Side-chain chemistry at the interface of a minibinder and a DUF2171 domain

A binder for this site on a DUF2171 domain-containing protein from Chloroflexota faced a problem of mixed chemistry. The target presented a strand rich in aliphatic residues, with backbone groups available for hydrogen bonding, among basic, polar and aromatic side chains. Covering such a surface means burying nonpolar groups without stranding charges away from water. All structures and outcomes described here were computed rather than measured, with changes in binding inferred from how a structure prediction model rated each interface.

The target sequence was: MRESNQVMEEKIMVDGRIHLPKPNPAPQEIQRGMKVMSSDGREVGFVAAVIIQKETDSVTHILLGHIPVTPDYRRIPVTLVENVDEDTVFLNIIHQAVDKLAVHQPD

The starting design, a 76-residue minibinder, was: GLPPNERVYFWFSHVAKDGSIYNVLVTSNGEIWIREVPEEPRMRQVRLSEMPPEVRERLLREARRDPEIRSIVRRQ

Folding the sequences together gives this model.
């Protein structure tokens, strides 16, 4: 328990923010609740959660939440993130492509 | 369901009225983790009842917005 918790904080979470796996020079950090924008300028939802791959302890996806809230989330591979600013995640795909992403359903 | 090699992480930071900062992590397999920053060196796993009351109340508010968080909280 404590060892895996220490690895999580050292690799992916600093000061309450999740670090996305992106090349330098700009680290990309996200908080739950950030707005998500498609490349064509549409607000498509918000950051609800992330998916961690256990074997690597790495973030592989953002879970996209809807407004108003539904039980279904879209799985956004982190490779589709173009840029992150103070309160917004910008995707490199248009809003129609977002609708084709895999759906994550809670148990 | 979720593949066994994947976990969903829900997280937030909470600034308490006294200025204390708490990082909270909730996982799809039912764990709740908390760290008081910078006083504690790492997160510790807790039961819902063991959380500071203000932070527990904040988690319950998050659960109203998020069905998966709500499900995790109800299993506590």
């Amino acid at each position: 328990m404590r060892e895996s918790n220490q690895v999580m904080e050292e690799k992916i979470m600093v000061d309450g923010r999740i670090h996305l796996p992106k090349p330098n020079p700009a680290p990309q950090e996200i908080q739950r609740g950030m707005k998500v924008m498609s490349s064509d300028g549409r607000e498509v939802g918000f950051v609800a959660a992330v998916i961690i791959q256990k074997e690597t302890d790495s973030v592989t996806h953002i879970l996209l939440g809807h407004i108003p809230v539904t039980p279904d989330y879209r799985r956004i591979p982190v490779t589709l993130v173009e840029n992150v600013d103070e309160d917004t995640v910008f995707l490199n795909i248009i809003h129609q492509a977002v609708d084709k992403l895999a759906v994550h359903q809670p148990d | 369901g979720l593949p066994p090699n994947e976990r969903v992480y829900f997280w937030f930071s909470h600034v308490a009225k006294d200025g204390s900062i708490y990082n909270v992590l909730v996982t799809s397999n039912g764990e709740i983790w908390i760290r008081e920053v910078p006083e504690e060196p790492r997160m510790r796993q807790v039961r819902l009842s063991e959380m500071p009351p203000e932070v527990r109340e904040r988690l319950l508010r998050e659960a109203r917005r998020d069905p998966e968080i709500r499900s995790i909280v109800r299993r506590q």

In the starting model, the binder's first strand paired with the target at Val50 and Ile52, while its helical region faced the target's Arg32, Tyr73 and C-terminal tail. Each mutant was built from, and compared with, the best design so far, termed the reference.

When the binder underwent Arg65→Val, in its first helix, the complex was predicted to form far less readily. Arg65 had only grazed the target's Val69, and the mutant gave no reliable pose. So slight a contact did not explain the loss, although β-branched valine is generally a poor helix former.

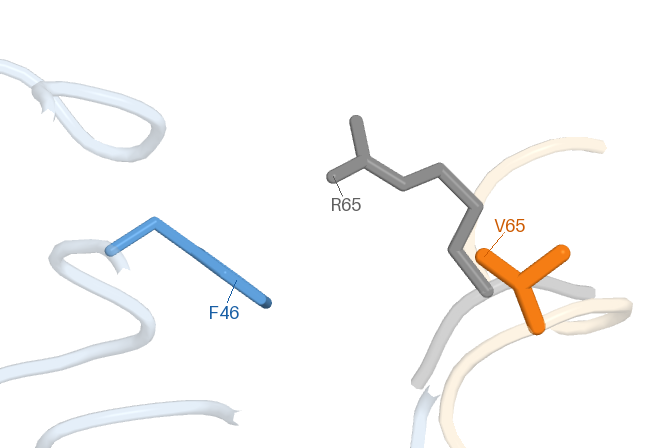
Arg65→Val laid onto the reference pose near target Phe46, with the old side chain gray, the new one orange and target residues blue. Only one of the repeated predictions is pictured each time, with dashes for its possible hydrogen bonds; a bond that most other predictions lack is treated as absent in the text.

For Asn23→Glu, in the binder's second strand, predicted affinity was much lower than for the reference. The asparagine had lain at the fringe of the target's Met13, Asp15 and Gly16. The mutant could not be placed with confidence, but a new negative charge near Asp15 may have been unfavorable.

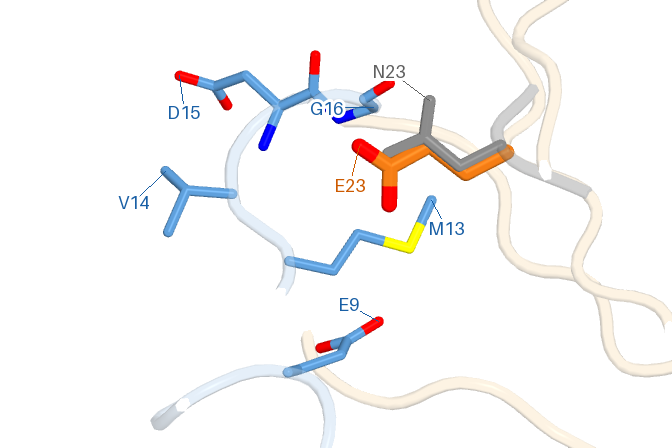
Asn23→Glu laid onto the reference pose beside target Met13, Asp15 and Gly16.

The computed affinity of Trp11→Met, in the binder's first strand, came out far behind. The tryptophan had rested against the target's Met13, Ile18, Ile30, Gln31, Arg32, Ala49 and Val50 and hydrogen-bonded to the Gly16 backbone. No dependable pose remained. Flexible methionine probably could not reproduce the packing of a rigid ring, and it lacks the indole's hydrogen-bond donor.

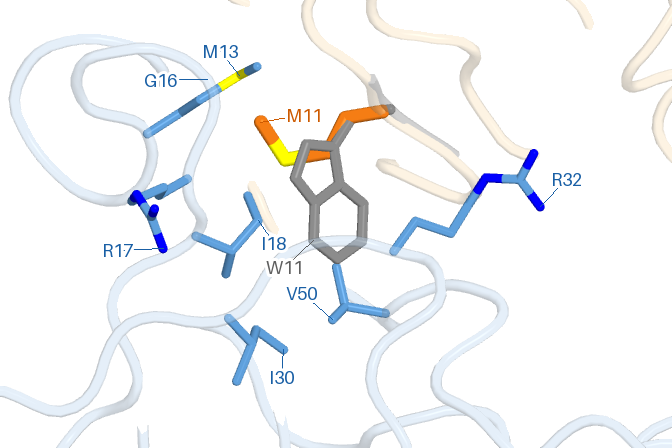
Trp11→Met laid onto the reference pose among target Met13, Gly16, Ile18, Ile30, Arg32 and Val50.

With Glu62→Asp in the binder's first helix, the complex was expected to form more readily. Both acids made a salt bridge with the target's Arg32, but the shorter one may have held it with less freedom of movement. Elsewhere, binder Gly1 gained a backbone hydrogen bond with target Gln105, Leu2 met target His104, and Phe10 met target Ala48. This mutant became the reference.

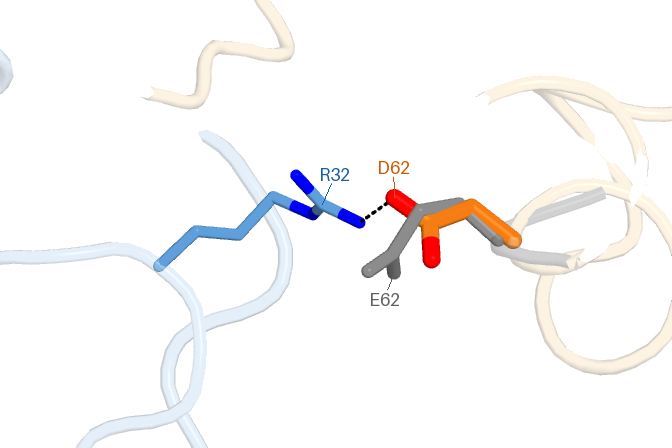
Glu62→Asp beside target Arg32.

Tyr9→Ala, in the binder's first strand, had a sharply lower predicted affinity. In the reference, the tyrosine lay against the target's Met8 and Ile52, hydrogen-bonded to target Asn5 and paired through its backbone with Val50. The mutant yielded no trustworthy pose. Since alanine can still make backbone bonds, the loss suggested that the pairing needed support from a large side chain.

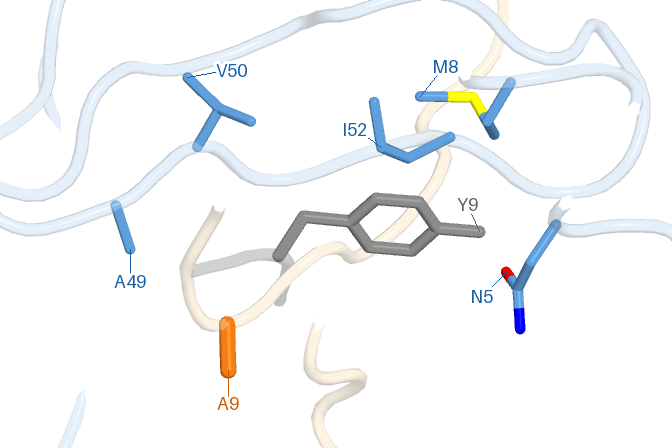
Tyr9→Ala laid onto the reference pose near target Asn5, Met8, Val50 and Ile52.

Set against the reference, Arg35→Val, in the binder's third strand, fell well behind in modelled affinity. The arginine had formed a salt bridge with the target's Glu9, which valine cannot do, and the mutant's placement was uncertain. Loss of this charge pair was a plausible cause, though an effect on the binder's own sheet could not be excluded.

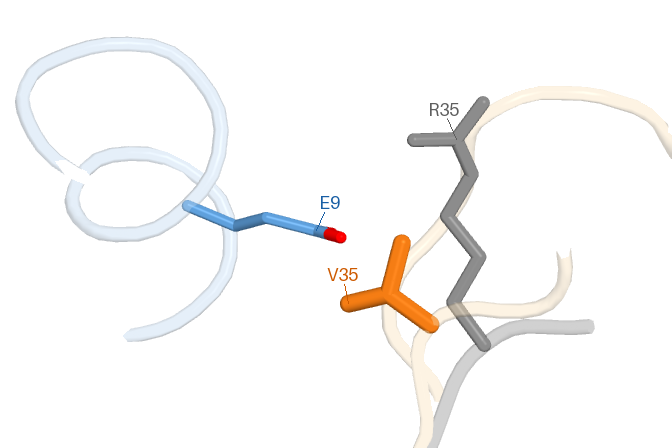
Arg35→Val laid onto the reference pose near target Glu9.

When the binder underwent Trp11→Pro, the complex was predicted to form far more readily, and the pose shifted. Proline gave up the bond to the target's Gly16 and most of the tryptophan's packing, keeping Ile18 and Val50, and made a backbone-to-backbone hydrogen bond with Arg32. Binder Tyr9 now reached target Ile18, Ser13 bonded with target Gln31, and Leu2 replaced Gly1 as the partner of target Gln105, although Val8 left target Leu63 and Leu2 left target His104. Given the methionine result, the benefit probably came from a compact, rigid residue permitting a different fit. The mutant became the reference, with Asp62 retained.

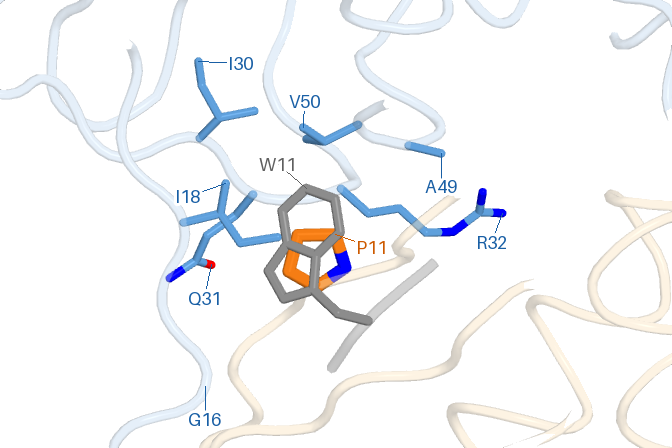
Trp11→Pro among target Ile18, Gln31, Arg32 and Val50.

For Asp66→Glu, in the loop between the binder's helices, predicted affinity was lower. Both residues formed a salt bridge with the target's Arg32 and a hydrogen bond with Tyr73. The aspartate had also nestled against those two side chains, whereas the glutamate leaned on Phe46. The extra methylene apparently loosened a close fit.

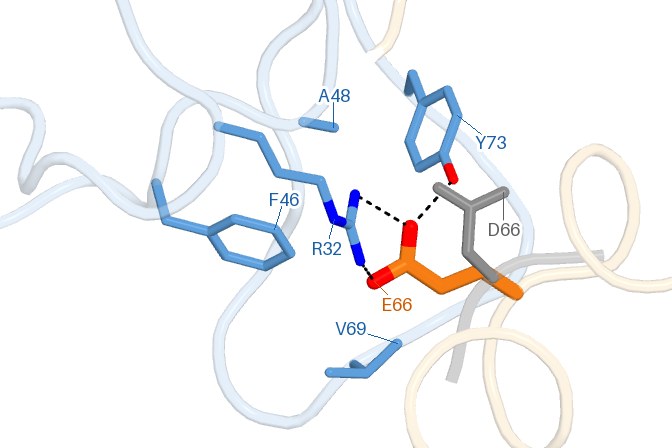
Asp66→Glu near target Arg32, Phe46 and Tyr73.

The computed affinity of Glu68→Arg, in the binder's second helix, came out behind. Glutamate had hydrogen-bonded to the target's His104 and touched Pro106. Arginine kept the Pro106 contact, reached Tyr73 and bonded to the backbone of His104 and Gln105, but binder Leu2 lost its bond to Gln105. The longer, positive side chain may have competed with the binder's N-terminus for the target's tail.

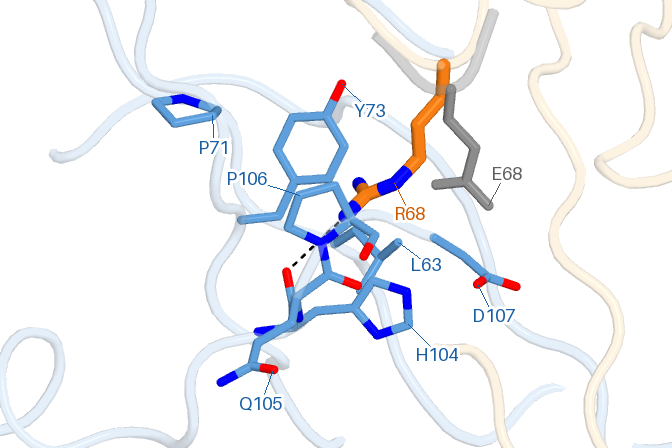
Glu68→Arg near target Tyr73, His104, Gln105 and Pro106.

With Arg7→Leu in the binder's first strand, the complex was expected to form more readily. Arginine had placed a positive charge close to the target's Lys54. Leucine kept the backbone bond with Ile52 and lay against the lysine, presumably exchanging repulsion for nonpolar contact. Binder Val8 regained target Leu63 and Glu68 settled against target His104, while a few contacts lapsed, including that of Pro11 with target Val50. Leu7 joined Pro11 and Asp62 in the new reference.

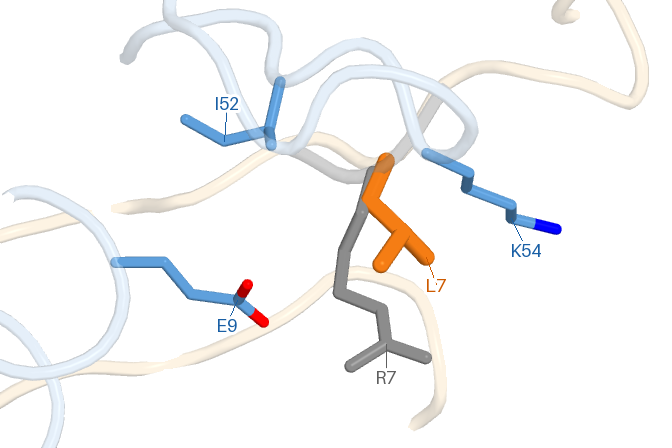
Arg7→Leu beside target Ile52 and Lys54.

Glu6→Gln, at the start of the same strand, had a much lower predicted affinity than this reference. Glutamate had lain across the target's Ile51 and formed a salt bridge with Arg75. Glutamine preserved the Ile51 contact but hydrogen-bonded to Gln53 instead, and binder Leu2 lost its bond to target Gln105. Because the two side chains are almost the same size, the result pointed to the charge.

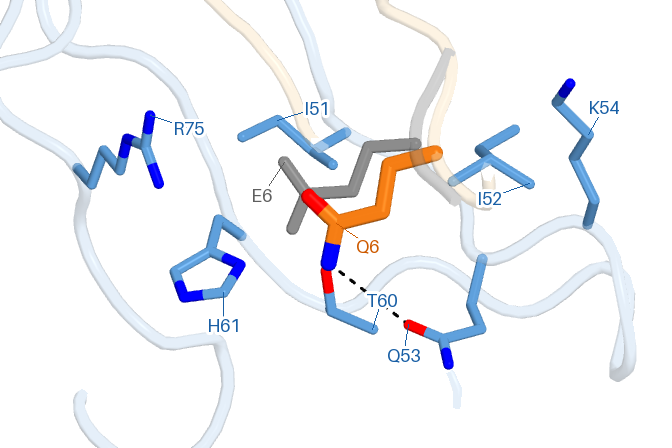
Glu6→Gln near target Ile51, Gln53 and Arg75.

Set against the reference, Glu68→Trp came out far behind in modelled affinity. The indole spread over the target's Leu63, Tyr73, His104 and Pro106, but the hydrogen bond to His104 disappeared, as did that between binder Leu2 and target Gln105. As with arginine, a larger residue seemed to disturb the arrangement around the target's tail, and broader packing did not compensate.

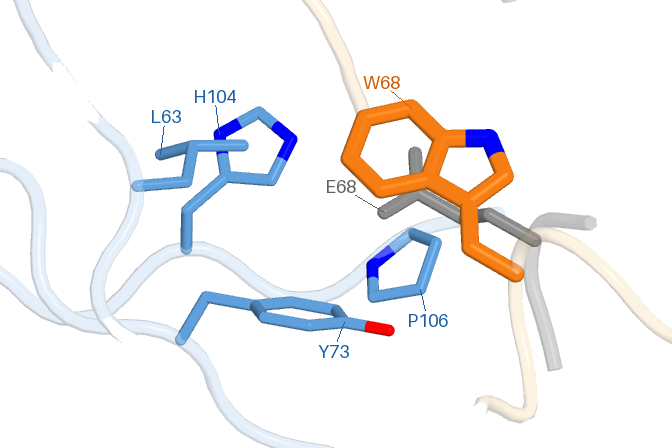
Glu68→Trp among target Leu63, Tyr73, His104 and Pro106.

When the binder underwent Leu7→Pro, the complex was predicted to form far less readily. Proline still touched the target's Lys54 and kept a backbone bond with Ile52, so the local contacts did not explain the loss. However, hydrogen bonds from binder Leu2, Pro4 and Ser13 to target Gln105, Lys54 and Gln31, respectively, were lost. Proline, which restricts the backbone and lacks an amide hydrogen, may have distorted this part of the strand.

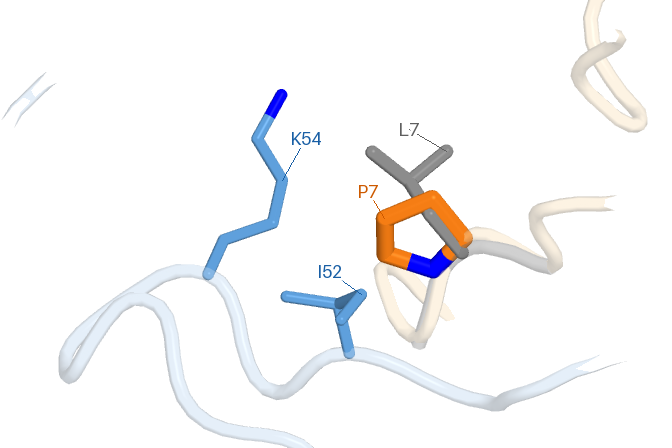
Leu7→Pro beside target Ile52 and Lys54.

For Arg65→Trp, predicted affinity was similar to that of the reference, which was kept. Arginine now only brushed the target's Tyr73, whereas tryptophan lay against Arg32, Phe46 and Val69. Binder Phe10 and Phe12 also reached target Arg32, but Asp62, Val8 and Glu68 each lost packing, so gains and losses may have cancelled. The position evidently tolerated a large residue, although valine had fared poorly in an earlier background.

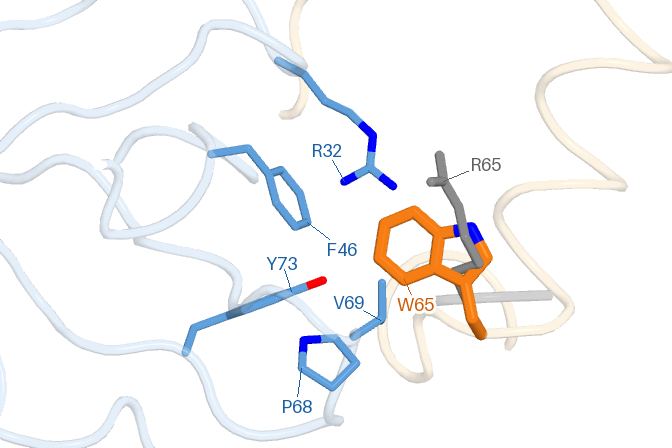
Arg65→Trp near target Arg32, Phe46, Val69 and Tyr73.

The computed affinity of Glu6→Asp came out well behind. Despite keeping its charge, aspartate lost both the salt bridge with the target's Arg75 and the contact with Ile51, resting against Gln53 instead. Binder Leu2 and Pro4 also lost their hydrogen bonds to the target. Together with the glutamine mutant, this suggested that position 6 needed both the charge and the reach of glutamate.

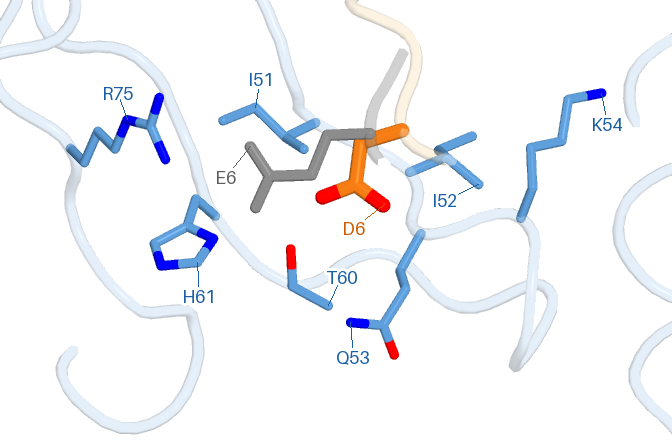
Glu6→Asp near target Ile51, Gln53 and Arg75.

With Pro11→Glu in the binder, the complex was expected to form less readily. The backbone bond with the target's Arg32 survived, but the side chain left Ile18 for Gln28. That bond alone therefore seemed insufficient to explain proline's advantage, which probably also involved its rigidity and its nonpolar contact with Ile18.

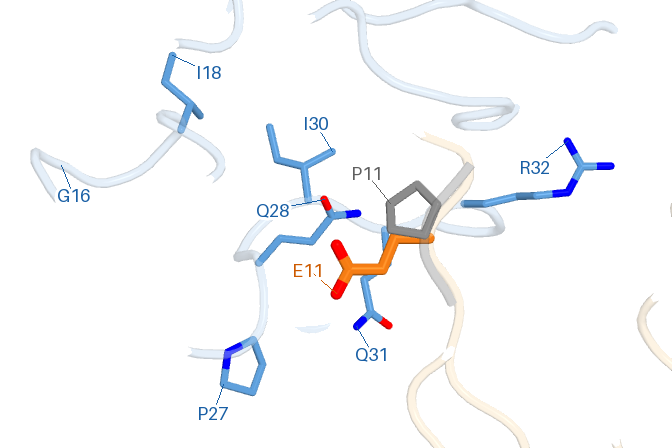
Pro11→Glu near target Ile18, Gln28 and Arg32.

Pro3→Trp, in the binder's N-terminal loop, had a lower predicted affinity than the reference. Proline had scarcely reached the target's Arg75, and tryptophan lay against it. Stacking an indole on arginine is often favorable, but here binder Leu2 lost its bond to target Gln105 and Glu68 its packing against target His104. Proline may have helped by setting the course of the loop.

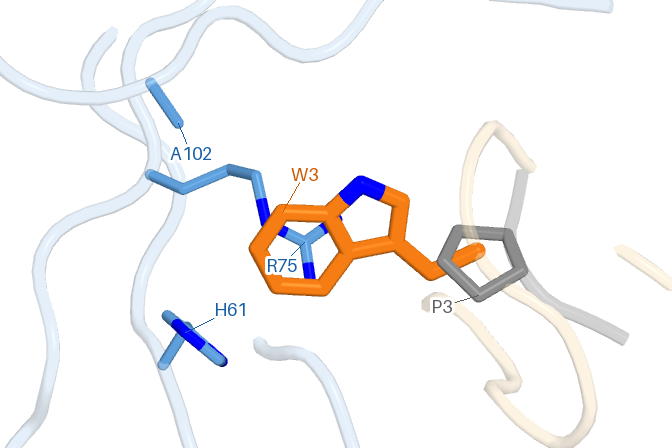
Pro3→Trp near target His61 and Arg75.

Set against the reference, Ser13→Thr, in the binder's first strand, came out about even in modelled affinity and was not adopted. Both hydroxyl-bearing residues hydrogen-bonded to the target's Gln31, and the added methyl group made no evident difference.

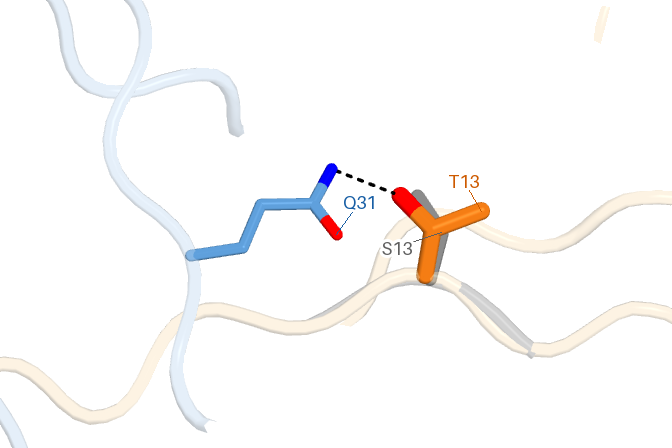
Ser13→Thr beside target Gln31.

The best design overall was therefore Arg7→Leu/Trp11→Pro/Glu62→Asp. Its interface was modelled with confidence, and it was predicted to bind far better than the starting design.

Its sequence was: GLPPNELVYFPFSHVAKDGSIYNVLVTSNGEIWIREVPEEPRMRQVRLSEMPPEVRERLLRDARRDPEIRSIVRRQ

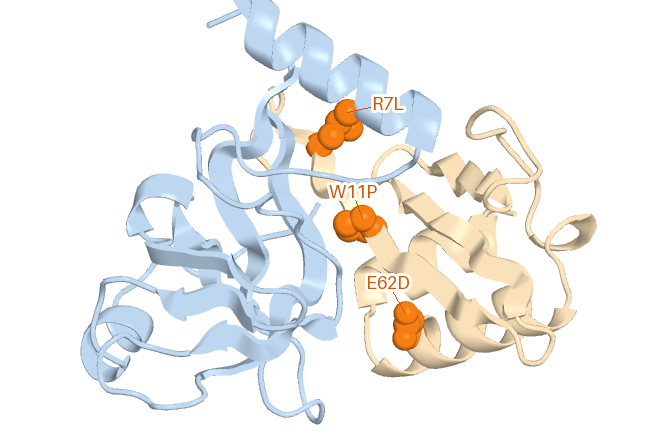
The whole final complex, with the target pale blue, the binder pale orange and the side chains that differ from the start as orange spheres.

Taken together, the predictions favored a binder whose first strand paired with the target's Val50 and Ile52 and carried well-matched side chains. These were glutamate at position 6 to reach target Arg75, leucine at 7 beside target Lys54, tyrosine at 9 over the target's isoleucines, and proline at 11 against target Ile18. Serine or threonine served at 13, facing target Gln31. In the helical region, the predictions preferred short acids at 62 and 66 around target Arg32, and glutamate at 68 against target His104. They also supported keeping binder Pro3, Asn23 and Arg35, although the last two were tested only before the pose shifted.

The predictions disfavored a positive charge beside target Lys54, an acid at binder position 11 or 23, a neutral or shortened residue at 6, proline at 7, alanine at 9 and valine at 65. They likewise disfavored added bulk at 3 or 68, where new contacts came with loss of the backbone bond between binder Leu2 and target Gln105. In these models, the target rewarded side chains of suitable length, charge and rigidity more than it rewarded size.